# A nanobody against phenol hydroxylase

Target, phenol hydroxylase from Pseudomonadota (possibly one domain of it): MTAGDAGKPSFDPRQCFVRVTQVRADGFIEFEFAVGDPLLSVDLILPAAAYREFCATNGAVQIPSVSR

Starting binder, a 121-residue nanobody: QVQLQESGGGLVQAGGSLRLSCTYSGQISSILIMGWFRQAPGKERETVATIQLIGGRTQYADAVKGRFTISRDNAKDTVYLEMNSLKPEDTAVYYCASLDLGLLFRHELNWGQGTQVTVSS

Predicted structure:
């Protein structure tokens, strides 16, 4: 850690977000997982129970997926 | 471990274009996301553009949409930021960053050293 990181509070990689993009009929959840910033996201797929555990383990905040 | 090397920064006049490169090496098979960030003097570091290496999905900050393009060359293990219609407010140190599977669970990013972009009016 350096003393020169004056701009750090605007980006916090420890904040995690999820946004569900599809709840599949076969029980899988498709979602975006973002670290620090919603723009820094990866697309993942998990069964519903594993999805809930993933969110709890990572402390992820759920972002609504209703914008169309 | 992933190593990042940025290049392509410099001085350009407003309205001009510049292409930044970030070459990644090492344990690159686990990289999930590559991104470009910037930090202007006295300002906080902000996300500019990101790309998922599987699937290629891109995302952009509102301030750069329509002007900047992130892309990759899988054969060269390189991610680019093509910056067009540059404005003085784009002046900043631009950083390349990667997120791999190990860093994902530690909530960390792997950062490059940065390259200065200066846009004069």
């Amino acid at each position: 850690m350096t003393a020169g990181d004056a701009g750090k509070p605007s980006f916090d990689p420890r904040q995690c977000f999820v946004r569900v993009t599809q709840v599949r009929a076969d029980g899988f959840i498709e979602f975006e997982f973002a670290v620090g910033d919603p723009l820094l996201s990866v697309d993942l797929i998990l069964p519903a129970a594993a999805y809930r555990e993933f969110c709890a383990t990572n402390g992820a905040v759920q972002i609504p997926s209703v914008s169309r | 471990q992933v190593q990042l090397q940025e290049s392509g920064g410099g001085l350009v006049q407003a309205g001009g274009s510049l292409r930044l490169s970030c070459t990644y090496s090492g344990q690159i098979s686990s990289i999930l996301i590559m991104g470009w960030f910037r930090q202007a003097p006295g300002k906080e570091r902000e996300t500019v553009a990101t790309i998922q290496l599987i699937g290629g999905r891109t995302q952009y900050a509102d301030a750069v949409k329509g002007r900047f393009t992130i892309s990759r060359d899988n054969a060269k293990d390189t991610v680019y930021l093509e910056m067009n219609s540059l404005k003085p407010e784009d002046t900043a140190v631009y950083y390349c960053a990667s997120l791999d599977l190990g860093l994902l669970f530690r909530h960390e990013l792997n950062w490059g050293q940065g390259t200065q972009v200066t846009v004069s009016s």

The site centres on the target's Leu39 and the strand that follows, Leu40 to Leu44. It also takes in the target's Phe11, Phe33 and Val35, and helical residues Phe54, Thr57 and Asn58. Numbering is sequential along each chain, not an antibody scheme.

All structures and outcomes here are computed predictions about the interface, not measurements. Every replacement is in the binder. Each mutant is built from and compared with the reference, the best design so far, and its replacements are kept only if it becomes the new reference.

## Around the target's Leu39 and Leu40

Does Thr50Ile with Leu109Met help, hurt or make no difference?

Prediction: It hurts. In the reference, binder Thr50 in CDR2 hydrogen-bonds to the backbone of target Leu39, and binder Leu109 in CDR3 rests against target Phe11 and Leu40. The mutant cannot be placed reliably. Isoleucine lacks threonine's hydroxyl, which may matter, but either replacement could be responsible.

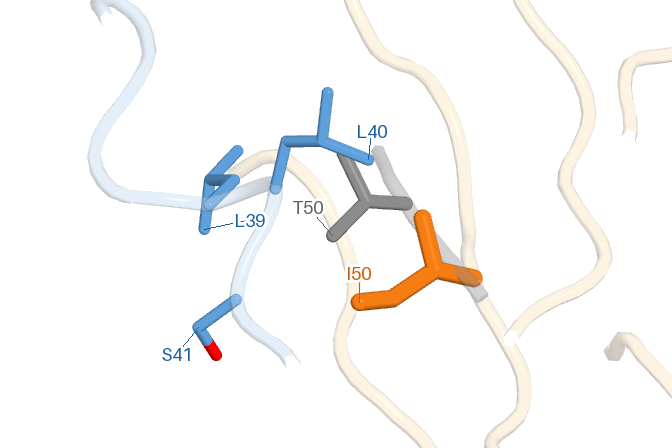
Thr50Ile beside target Leu39, Leu40 and Ser41, with the old side chain gray, the new one orange and target residues blue. Dashes in these pictures mark polar contacts in a single prediction; the discussion ignores those that don't recur across predictions.

Is Ile33Met a predicted gain-of-affinity replacement?

Prediction: No, modelled affinity is about the same. Binder Ile33 in CDR1 touches target Leu40, Ser41 and Val42. Methionine keeps the two hydrophobic partners, though some packing is lost elsewhere. A flexible, nonpolar chain seems an adequate substitute.

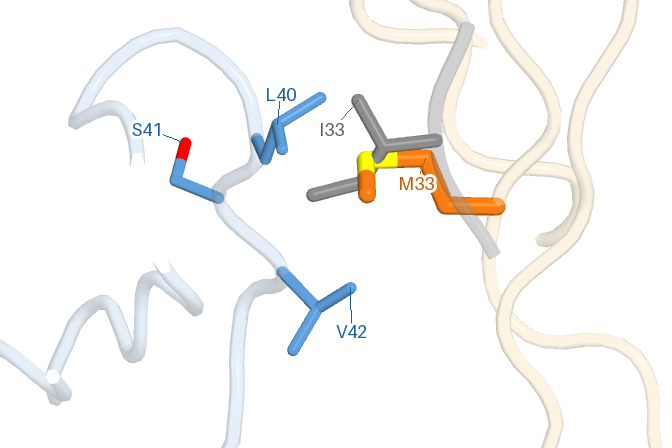
Ile33Met with target Leu40, Ser41 and Val42.

If we introduce Leu109Arg, should we expect the binder to improve?

Prediction: No, expect no meaningful change. Arginine keeps leucine's contact with target Leu40, perhaps through its long hydrocarbon stem, but loses target Phe11. The binder shifts, giving up hydrogen bonds to target Ser41 and Asn58 while its Phe105 meets target Phe33.

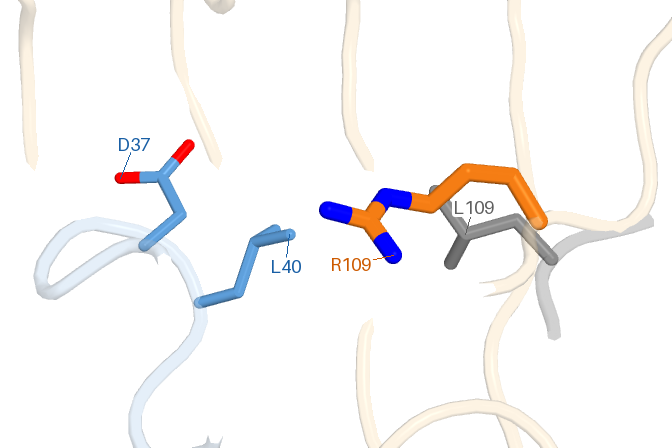
Leu109Arg with target Asp37 and Leu40, the old binder overlaid on the new pose.

How is Gln59Phe expected to bind relative to the reference?

Prediction: Likely comparably. Binder Gln59 in CDR2 hydrogen-bonds to the target's Leu39 backbone and Ser41. Phenylalanine instead lies against both residues, and binder Gln52 loses its contacts with target Val42 and Asp43. The new packing may offset the lost bonds.

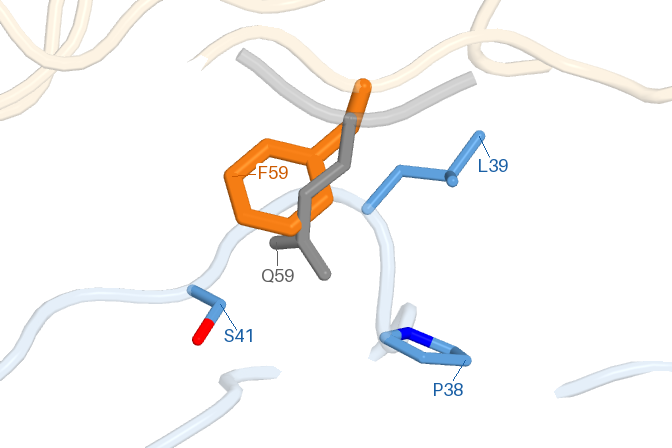
Gln59Phe with target Pro38, Leu39 and Ser41.

How does Ile33Trp with Gln59Leu rate: helpful, harmful or neutral?

Prediction: Harmful. No dependable binding arrangement emerges. Tryptophan may crowd target Leu40 to Val42, where isoleucine sits, and leucine cannot make glutamine's side-chain hydrogen bonds. This mutant does not separate those effects.

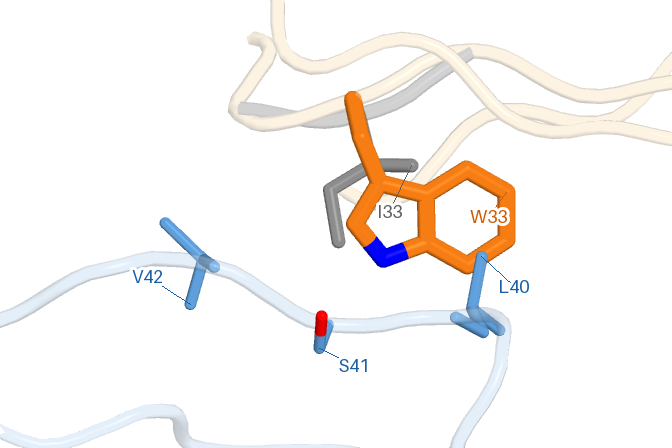
Ile33Trp with target Leu40, Ser41 and Val42, the mutant overlaid on the earlier design's pose.

## The CDR3 loop

Is Phe105Leu with His107Gly predicted to gain affinity?

Prediction: No, computed affinity is essentially unchanged. Binder His107 touches target Cys16 and hydrogen-bonds to target Asn58, whereas glycine only grazes target Val35. Binder Phe105 merely brushes target Phe54 and Asn58, but in the shifted complex leucine settles against target Phe33. One change may compensate for the other.

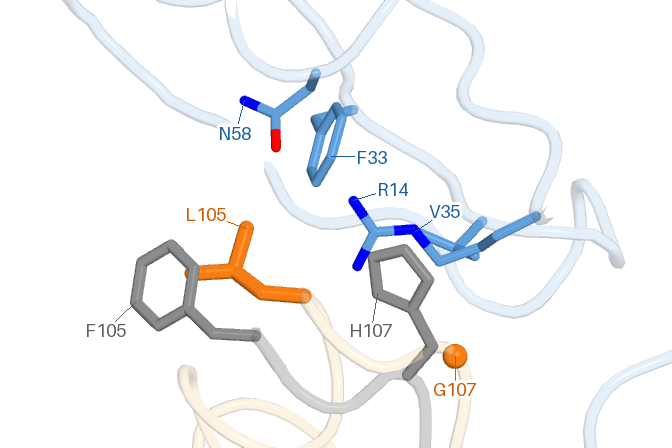
His107Gly and Phe105Leu with target Arg14, Phe33, Val35 and Asn58, the old binder overlaid on the new pose.

Should we expect an improvement from Glu108Asn?

Prediction: No, expect much the same. Neither side chain holds a lasting contact with the target, which may be why removing the charge matters little. The binder does shift, losing its Thr50 packing and the hydrogen bond from its His107 to target Asn58.

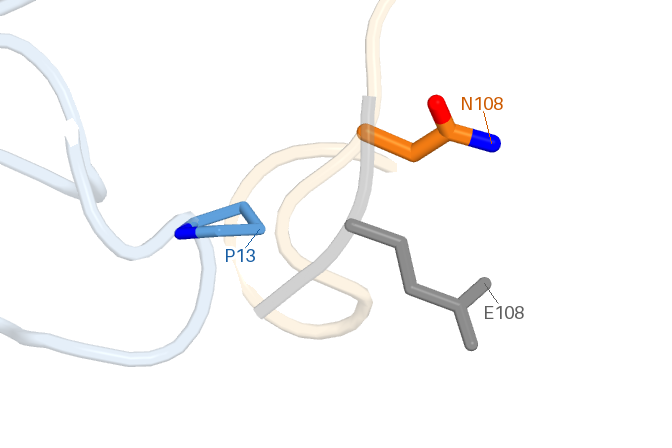
Glu108Asn with target Pro13.

## Along the target strand

What binding outcome is expected for Ile33Tyr with Arg57Leu?

Prediction: Likely impaired relative to the reference. Binder Arg57 in CDR2 hydrogen-bonds to target Ser41 and forms a salt bridge with target Asp43. Leucine's side chain can do neither, and tyrosine brings a ring to isoleucine's place on the strand. Either could explain why the mutant's placement is uncertain.

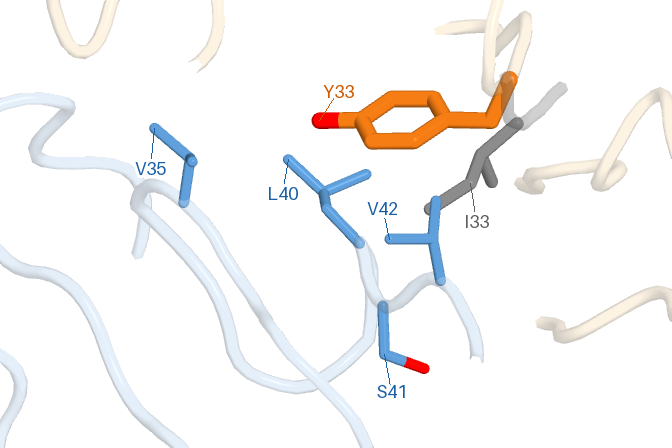
Ile33Tyr with target Val35, Leu40, Ser41 and Val42.

Does Thr50Tyr help, hurt or make no difference?

Prediction: It hurts. Threonine fits against target Leu39 and Leu40 while bonding to the backbone, but tyrosine yields no trustworthy complex. Its hydroxyl sits at the end of a large ring, probably too far out to make the same bond.

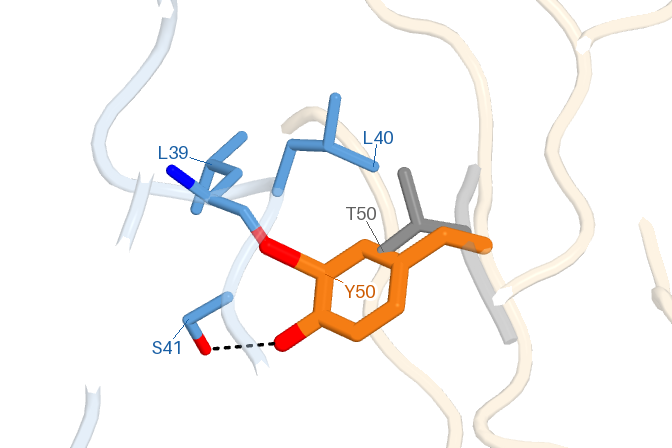
Thr50Tyr with target Leu39, Leu40 and Ser41.

Does Ile33His raise predicted affinity?

Prediction: No, it reduces modelled affinity. Isoleucine's packing against target Leu40 to Val42 gives way to an uncertain placement. Since methionine is tolerated, the trouble may be histidine's rigid ring, its polarity or both.

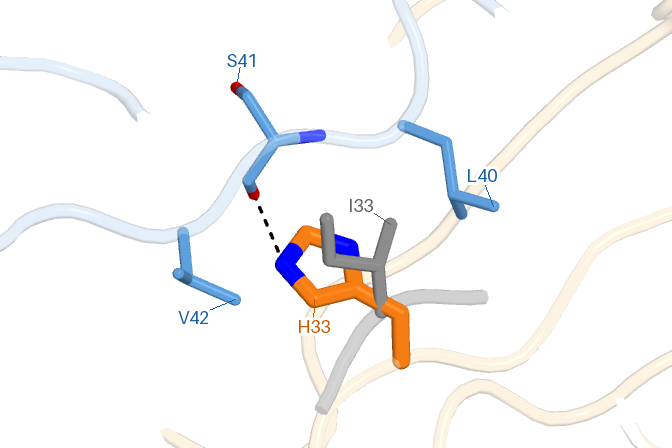
Ile33His with target Leu40, Ser41 and Val42.

If we introduce Ile33Leu and Gln52Phe, should the binder improve?

Prediction: No, expect a decline. Binder Gln52 in CDR2 hydrogen-bonds to the target backbone at Ser41 and Asp43, and to the Asp43 side chain. Phenylalanine cannot, and leucine changes the branching against the same strand. The mutant has no reliable fit, and neither replacement can be singled out.

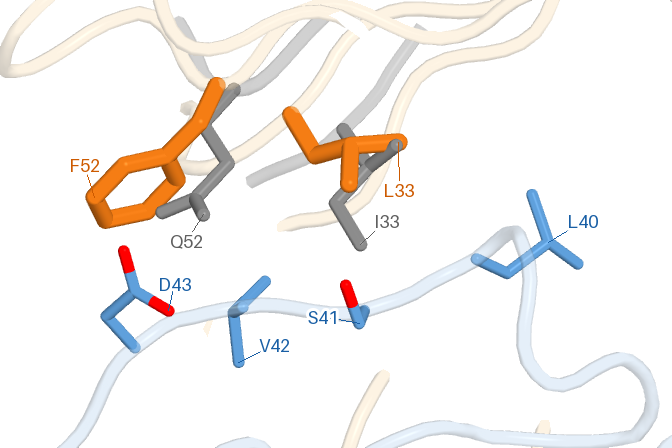
Gln52Phe and Ile33Leu with target Leu40, Ser41, Val42 and Asp43.

How is Ile33Ala expected to compare with the reference?

Prediction: Likely improved, and it becomes the new reference. Alanine only skims target Leu40, Ser41 and Val42, where isoleucine packs. Binder framework residue Arg45 gains a backbone-to-backbone hydrogen bond with target Phe11, although binder Gln52 loses some strand contacts and binder Arg57 nears the like-charged target Arg19. A smaller side chain may let the rest of the binder seat better.

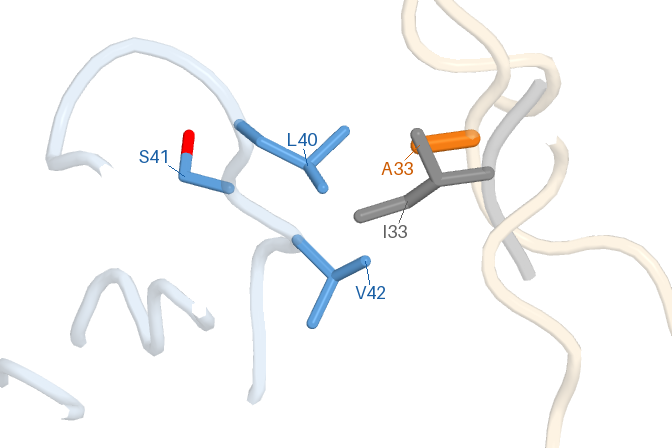
Ile33Ala with target Leu40, Ser41 and Val42.

## The CDR2 and CDR3 sides of the interface

How does Gln59Trp with Phe105Tyr rate: helpful, harmful or neutral?

Prediction: Very harmful. In the reference, binder Gln59 bonds to target Leu39 and Ser41, and binder Phe105 now lies against target Phe54. The mutant cannot be positioned with confidence. Tryptophan may be too large, or tyrosine's hydroxyl may suit a nonpolar contact poorly.

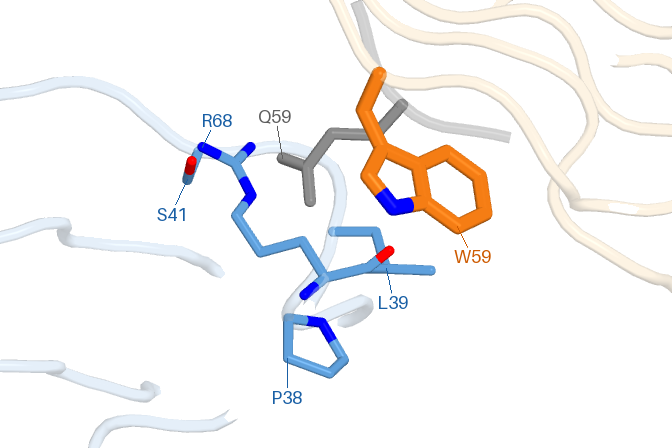
Gln59Trp with target Pro38, Leu39, Ser41 and Arg68.

Is Leu109Ala a predicted gain-of-affinity replacement?

Prediction: No, computed affinity falls sharply. Leucine spans target Phe11 and Leu40, while alanine leaves the complex poorly defined. Arginine is tolerated here in the starting design, so reach may matter more than strict hydrophobicity.

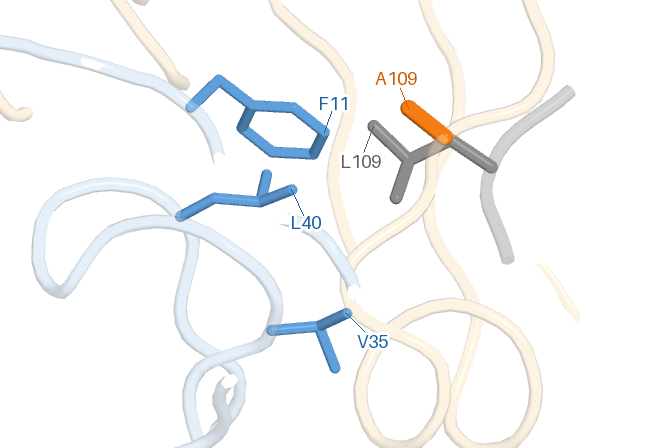
Leu109Ala with target Phe11, Val35 and Leu40, the mutant overlaid on the earlier design's pose.

If we introduce Leu104Lys, should we expect the binder to improve?

Prediction: Yes, expect a large improvement, and this mutant becomes the reference. Leucine in CDR3 contacts target Phe33, whereas lysine just brushes target Thr57. Binder Gln52 regains target Val42 and the Asp43 backbone, and binder Arg57 bonds to target Ser41 and leaves target Arg19, though other contacts are lost. Lysine may favor a more exposed loop position, but the contacts do not explain so large a gain.

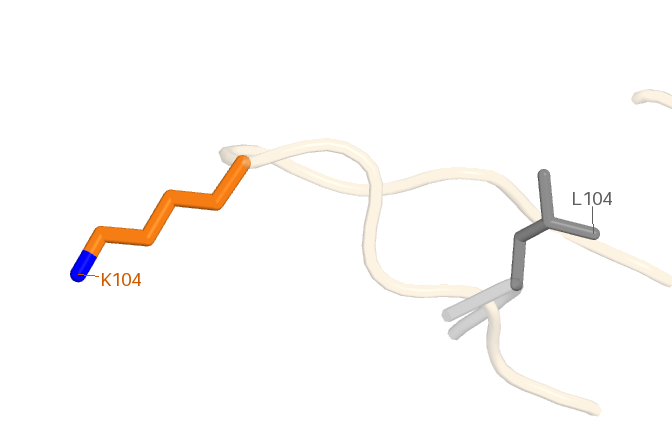
Leu104Lys, the old binder overlaid on the new pose, with no target residue close enough to draw.

What binding outcome is expected for Gln52Arg with Phe105Leu?

Prediction: Likely improved, and both replacements are kept. Where glutamine hydrogen-bonds to target Asp43, arginine forms salt bridges with target Glu32 and Asp43 and bonds to target Ser41, taking these partners over from binder Arg57. Binder Leu105 loses phenylalanine's contact with target Phe54 but keeps a backbone hydrogen bond to target Asn58. A positive charge plausibly suits the acidic pair, though neither replacement is tested alone.

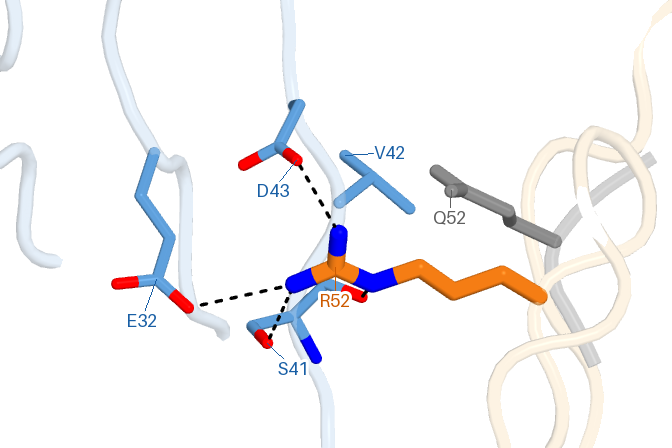
Gln52Arg with target Glu32, Ser41, Val42 and Asp43.

## The whole interface

The best design carries Ile33Ala, Gln52Arg, Leu104Lys and Phe105Leu. It is predicted to bind far better than the start, with a confidently modelled interface.

Final sequence: QVQLQESGGGLVQAGGSLRLSCTYSGQISSILAMGWFRQAPGKERETVATIRLIGGRTQYADAVKGRFTISRDNAKDTVYLEMNSLKPEDTAVYYCASLDLGLKLRHELNWGQGTQVTVSS

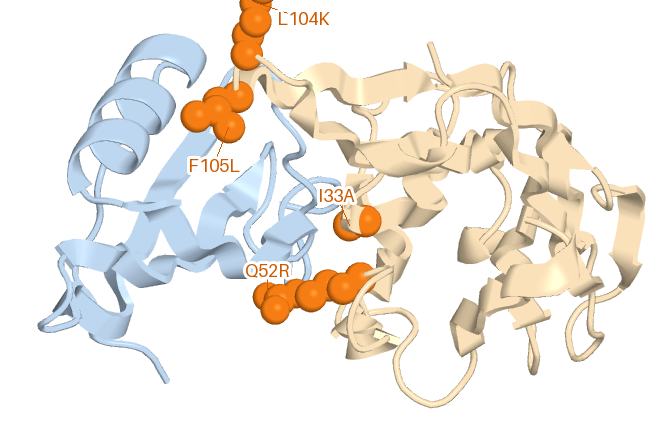
The final complex, with the target pale blue, the binder pale orange and side chains that differ from the start as orange spheres.

The predictions favor a binder that lines the target's Leu39 to Asp43 with polar CDR2 side chains: a compact Thr50, a hydrogen-bonding Gln59 (phenylalanine is tolerated), and Arg52 facing target Glu32 and Asp43. Binder Phe37, Leu109 and Trp111 supply hydrophobic cover for target Phe11. In CDR3, binder Leu99 and Leu101 meet target Leu40 and Phe54 respectively, while binder residues 105 to 107 hydrogen-bond to target Thr57 and Asn58.

More direct contact is not always favored, since alanine at binder position 33 and lysine at 104 both do better while touching less. The predictions argue against histidine at binder position 33, a bulky ring at 50 and a very short side chain at 109. Larger rings at 33, phenylalanine at 52, leucine at 57 and tryptophan at 59 also look risky, though that evidence comes only from paired replacements.